A tyrosine near the end of the target chain offered its ring at the edge of a patch of leucines and valine, with lysines and arginines nearby. That was our site, on ribonuclease P protein component 4 from Candidatus Methanomassiliicoccus intestinalis, and the binder was a nanobody of 118 residues. Every structure and outcome here was computed, not measured, and real binding may differ.

The target sequence was: MTKKRISSKEIRHISIDRINTLMQMARNESRYGNYIRSKRYVELARKISNKTKTSIPKGDLYCKTCLSPLIPGMNCRVRLNSGHLCIHCLNCGKIIRTSYAYKKSD

The starting nanobody was: QVQLQESGGGLVQAGGSLRLSCAASGTTGSILIMGWYRQAPGKEREFVATIDSGGYTTYADSVKGRFTISRDNAKNTVYLQMNSLKPEDTAVYYCAVPISGPYLELYWGQGTQVTVSS

Computed backbone of the complex, before any changes:
Amino acid sequence: MTKKRISSKEIRHISIDRINTLMQMARNESRYGNYIRSKRYVELARKISNKTKTSIPKGDLYCKTCLSPLIPGMNCRVRLNSGHLCIHCLNCGKIIRTSYAYKKSD
Amino acid sequence: QVQLQESGGGLVQAGGSLRLSCAASGTTGSILIMGWYRQAPGKEREFVATIDSGGYTTYADSVKGRFTISRDNAKNTVYLQMNSLKPEDTAVYYCAVPISGPYLELYWGQGTQVTVSS
Repeated sequence: MTKKRISSKEIRHISIDRINTLMQMARNESRYGNYIRSKRYVELARKISNKTKTSIPKGDLYCKTCLSPLIPGMNCRVRLNSGHLCIHCLNCGKIIRTSYAYKKSD
Repeated sequence: QVQLQESGGGLVQAGGSLRLSCAASGTTGSILIMGWYRQAPGKEREFVATIDSGGYTTYADSVKGRFTISRDNAKNTVYLQMNSLKPEDTAVYYCAVPISGPYLELYWGQGTQVTVSS
């Protein structure tokens, strides 16, 4: 019986796909008011991210304190400061500051 | 990839109005917030207004009550309605859009000149 071997690149691609799917599911559940399930999807995405050392994209916002996916207009507000995106979680009051890569279009 | 198309600048008399537009295209990521900044000659670029994807707005004190930011999420377009324009509003106005991807990247438009004459 031959064991199937998955390369490091394939494992990373599978992990990225799983994280993206979980974060989308989390946002969808939150939009429908299923907050417990929504937070479990964020938790699963974090566990995969930690285990496989695959980052959750900075654009897939979630509150690290309450594990809610962050959706402007529903449970958070977003501001731009010099060099940072500032996100105010309205569930727990935490302010999340995320740096961004500065890029000129010119 | 990402393109910002600004329009609506020009020359206007004091007390007049202009409407600026900035359309973002070439992105598959979420556009969480869109904004306007301006830079007058010999001055640093300053904040004017932002609007997040849920409609939450912020304004610089100098433009509150005169300028209104809005957005059309379906078109990925932000607007700045500028009323009661003053010579002090003369500047190049820049659209600013942070685009999600593997990294958050802040994109700037080329700028559109707004000139308010007395």

In the starting model, the nanobody's CDR3 ran alongside that tyrosine, Tyr100, and made backbone hydrogen bonds with target Ala101 and Lys103. CDR1 covered target Leu61, Val78 and Leu80, while CDR2 met target Pro72 and the strand from Arg77 to Arg79.

The first nanobody mutant combined L32K in CDR1 with T58G in CDR2, and predicted binding decreased. The leucine had rested on target Leu61 and the threonine on target Arg79. A charge on a greasy patch or the loss of a side chain could each have hurt, but the mutant could not be placed reliably.

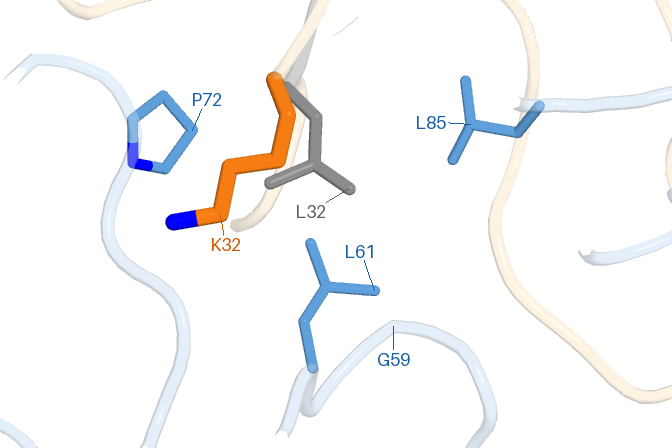
L32K is overlaid on the earlier pose near target Leu61 and Pro72, with the old side chain gray, the new one orange and target residues blue. Each close-up shows one of several predicted models, with close polar atoms joined by dashes; the description keeps to bonds found in a majority of the models.

With Y56Q in CDR2, predicted affinity was compromised. The tyrosine had lain against target Arg77. No dependable pose emerged, but glutamine plausibly lacked the broad face that a ring offers an arginine.

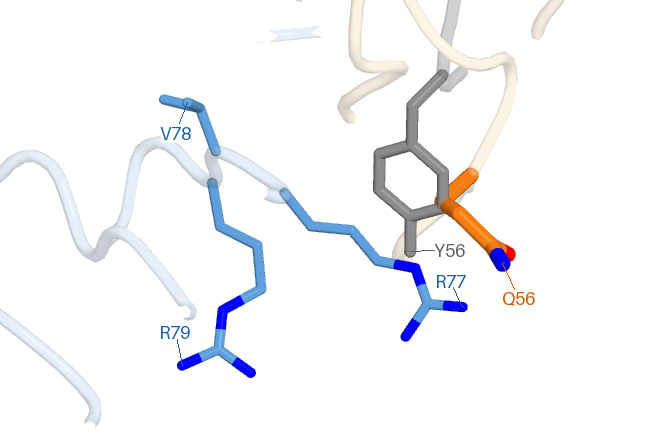
Y56Q is shown with target Arg77, Val78 and Arg79.

With L32M and E105N in place, the target was predicted to be engaged less well than by the starting design. Methionine changed the shape presented to target Leu61, and asparagine removed the charge behind a CDR3 salt bridge to target Lys103. The pose was uncertain, and the two effects could not be separated.

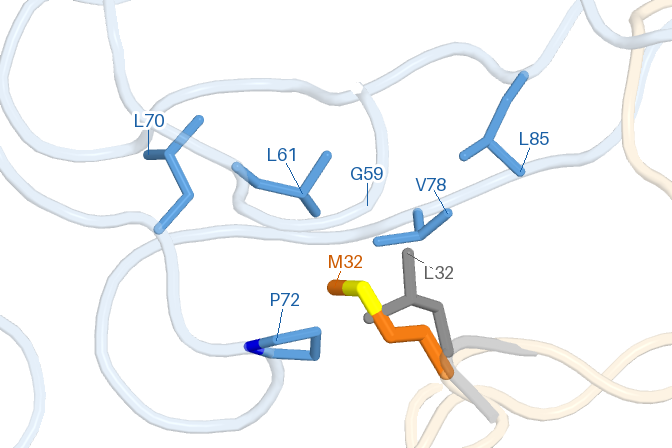
L32M is overlaid on the earlier pose near target Leu61, Val78 and Leu85.

With D52L, the modelled binder appeared to hold the target less tightly. This CDR2 aspartate had touched target Pro72 and hydrogen-bonded to the backbone of Val78. Leucine's side chain could not make that bond, a likely cost, though its own contacts were unresolved.

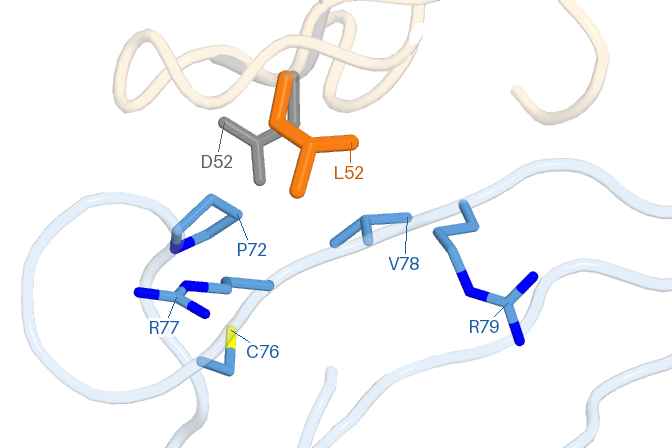
D52L is overlaid on the earlier pose near target Pro72 and Val78.

Y56L together with L106D brought a decrease in predicted binding. Binder Tyr56 had covered target Arg77, and binder Leu106 had nestled against target Tyr100 and Tyr102. A carboxylate would probably suit those rings poorly, but with two substitutions and no trustworthy pose, I could not single it out.

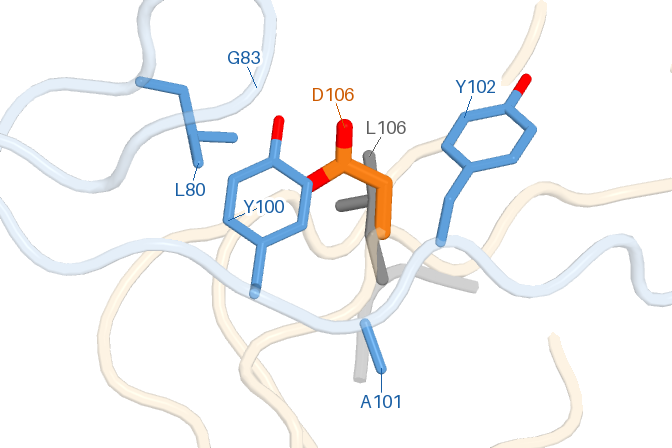
L106D is overlaid on the earlier pose near target Leu80, Tyr100 and Tyr102.

For D52Y, expected affinity was compromised, and the binder's placement was unclear. Both a leucine and a ring had now fared worse than aspartate, suggesting that the backbone at target Val78 preferred a small polar partner.

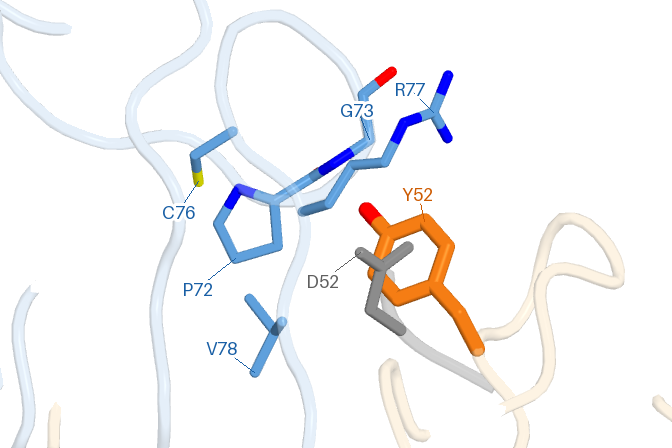
D52Y is shown with target Pro72, Arg77 and Val78.

With G54R, modelled engagement was poorer than for the starting design. The CDR2 glycine had only grazed target Pro72 and Gly73. Arginine may have crowded that spot or strained the binder's turn, although there was no reliable structure to consult.

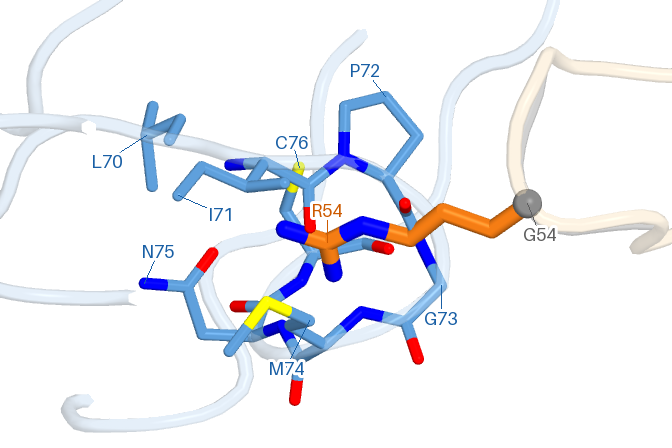
G54R is overlaid on the earlier pose near target Pro72, Gly73 and Met74.

With S53D next door, the binder was predicted to bind less tightly. The serine had merely brushed target Pro72, and the mutant had no settled pose, so the contacts did not explain this one.

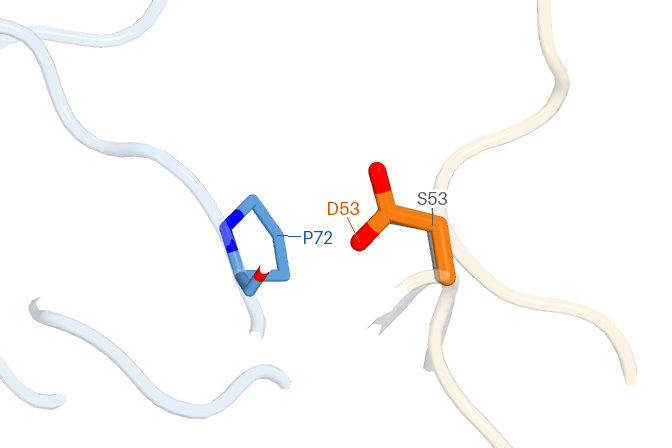
S53D is overlaid on the earlier pose beside target Pro72.

P102R, in CDR3, increased predicted binding. The proline had made no steady contact, and the arginine only just reached target Lys58. So faint a touch between like charges hardly explained the gain; perhaps removing proline freed the loop's backbone. This mutant replaced the start as the best design so far.

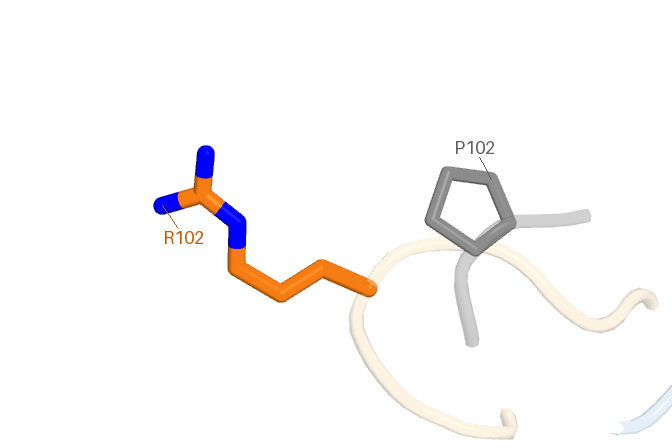
P102R is shown with no target residue close enough to be drawn.

On that background, Y56L with L104I lowered predicted affinity. At binder position 56, leucine kept target Arg77 but lost Arg79, which the tyrosine had by then also reached. Binder Ile104 retained its predecessor's partners, target Leu85, Thr98, Tyr100 and Ala101, and added Lys58. Binder Pro98 gained target Leu85, but packing by binder Ile33 on target Leu80 and binder Asp52 on target Val78 disappeared, and those losses may have weighed more.

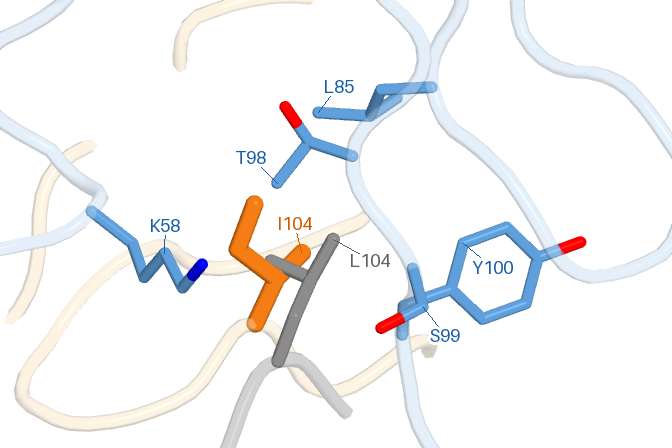
L104I is shown with target Lys58, Leu85, Thr98 and Tyr100.

With T50N and G54M in CDR2, the target was predicted to be engaged far worse than by the best design so far. The methionine found target Gly73 and Leu90, but the asparagine almost let go of target Leu80, where threonine had packed. Binder Ile33 also lost that leucine, and binder Tyr56 lost target Arg79. New contacts at the rim apparently could not pay for a loosened hydrophobic centre.

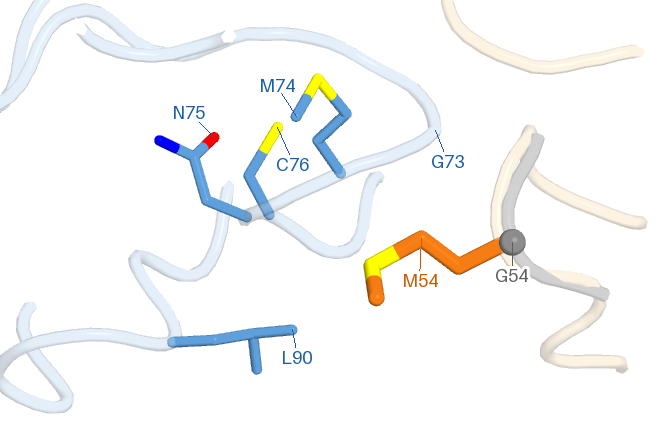
G54M is shown near target Gly73 and Leu90, with the old binder overlaid on the new pose.

With Y56R and Y107D, the modelled binder appeared to bind far less tightly. These tyrosines had leaned on target Arg77 and Arg79, and on target Lys103, respectively. An arginine facing arginines invited repulsion, but no credible pose emerged, and losing either ring could have mattered.

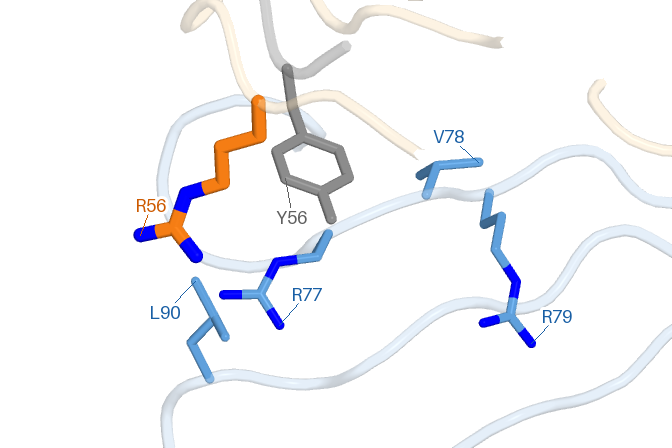
Y56R is shown with target Arg77, Arg79 and Leu90.

S100E, in CDR3, gave an increase in computed binding. Where serine had skimmed target Lys58 and Gly59, glutamate lay against that lysine and formed a salt bridge, so its reach and charge probably both helped. Binder Leu32 also gained target Val78. S100E was carried forward alongside P102R.

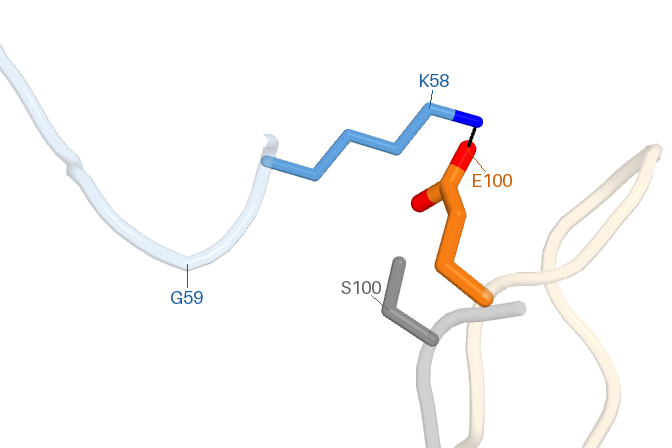
S100E is shown with target Lys58 and Gly59.

For P98L with L106F, both in CDR3, predicted affinity improved. The proline had touched target Leu80, whereas the new leucine met target Leu85 and Tyr100. The phenylalanine took up Leu80 while keeping both target tyrosines and the backbone hydrogen bonds. Binder Leu32 and Ile33 both reached target Leu85, and the former also met target Pro72.

Some packing was lost: binder Thr50 on target Leu80, binder Tyr56 on target Arg79, and binder Glu100 on target Lys58. Fuller coverage of the hydrophobic patch seemed to outweigh that, though the credit belonged to the pair. Both substitutions were kept.

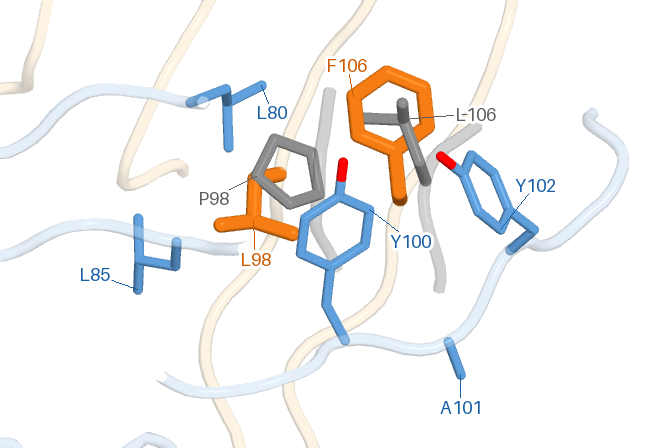
L106F and P98L are shown near target Leu80, Leu85 and Tyr100, with the old binder overlaid on the new pose.

With T58Q, predicted engagement fell below that of the best design so far. The threonine by now scarcely touched target Arg79, while glutamine packed against it. The closer contact did not account for the poorer result.

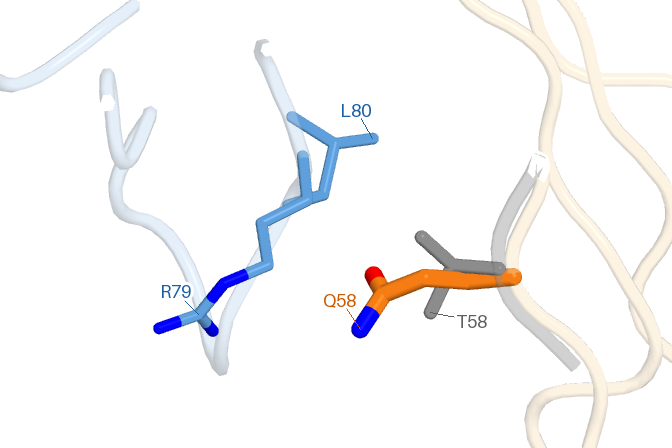
T58Q is shown with target Arg79 and Leu80.

With R102Y, the binder was predicted to bind about as tightly. In the best design so far, the arginine had come to hydrogen-bond with target Ser55, rest on Pro57 and pair its backbone with that of Lys58. Tyrosine traded the serine bonds for packing on target Ile16 and kept the rest, while binder Gln1 gained a hydrogen bond to target Asp106. The shared backbone bond may have mattered more than the side chain. Arginine stayed.

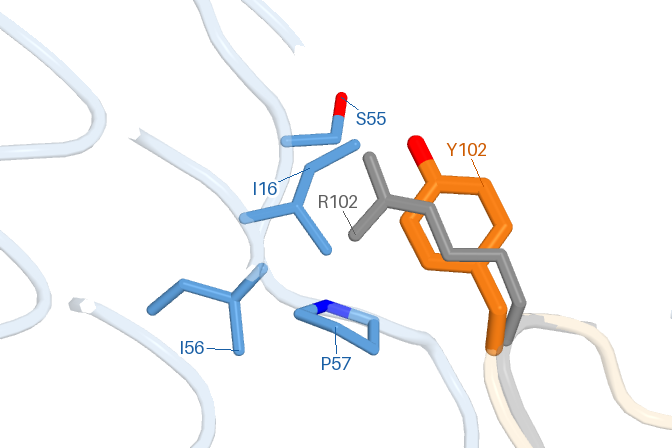
R102Y is shown with target Ile16, Ser55 and Pro57.

S53Q with Y56F produced a large decrease in predicted binding. Locally, little explained it: glutamine packed against target Pro72, and phenylalanine still covered target Arg77. Farther away, binder Leu32 lost target Val78 and Leu85, and binder Gly101 lost its backbone bond to target Gly59, although binder Leu104 gained contact there. The pair may have shifted how the whole nanobody sat.

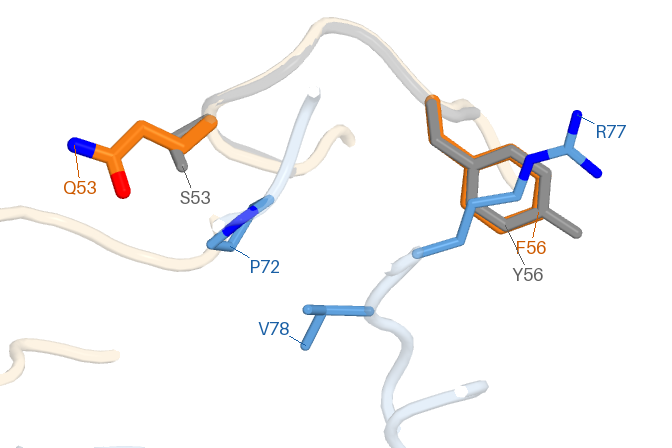
Y56F and S53Q are shown with target Pro72, Arg77 and Val78.

The best design overall therefore carried P98L, S100E, P102R and L106F, all in CDR3. It was predicted to bind far better than the start, with a confidently modelled interface.

Its sequence was: QVQLQESGGGLVQAGGSLRLSCAASGTTGSILIMGWYRQAPGKEREFVATIDSGGYTTYADSVKGRFTISRDNAKNTVYLQMNSLKPEDTAVYYCAVLIEGRYLEFYWGQGTQVTVSS

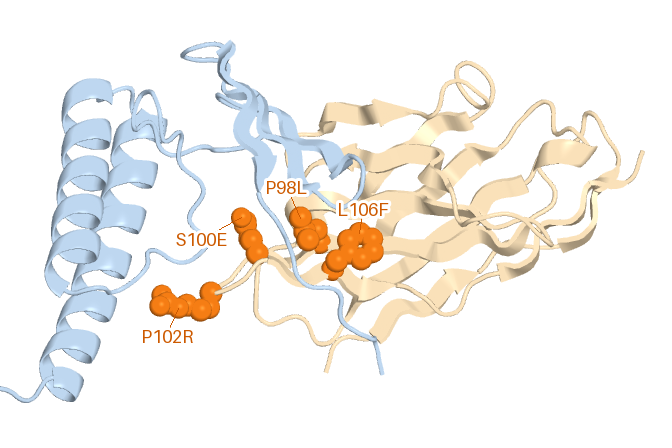
The whole final complex is shown with the target pale blue, the binder pale orange and the side chains that differ from the start as orange spheres.

So what did this target want? The predictions favored hydrophobic side chains over its Val78, Leu80, Leu85, Tyr100 and Tyr102, supplied by binder Leu32, Ile33, Leu104 and the jointly introduced Leu98 and Phe106, with the CDR3 backbone bonded to target Ala101 and Lys103. Near target Lys58, they favored glutamate at binder position 100, although its salt bridge did not persist in the final model. At binder position 102, arginine did better than proline, and tyrosine served about as well as arginine.

In CDR2, the predictions favored what was already there: Asp52 against the target backbone, Tyr56 on target Arg77, small residues at 53 and 54, and threonines at 50 and 58. They argued against extra bulk in that turn and, less certainly because the substitutions came in pairs, against charges on the hydrophobic patch or an arginine facing the target's own.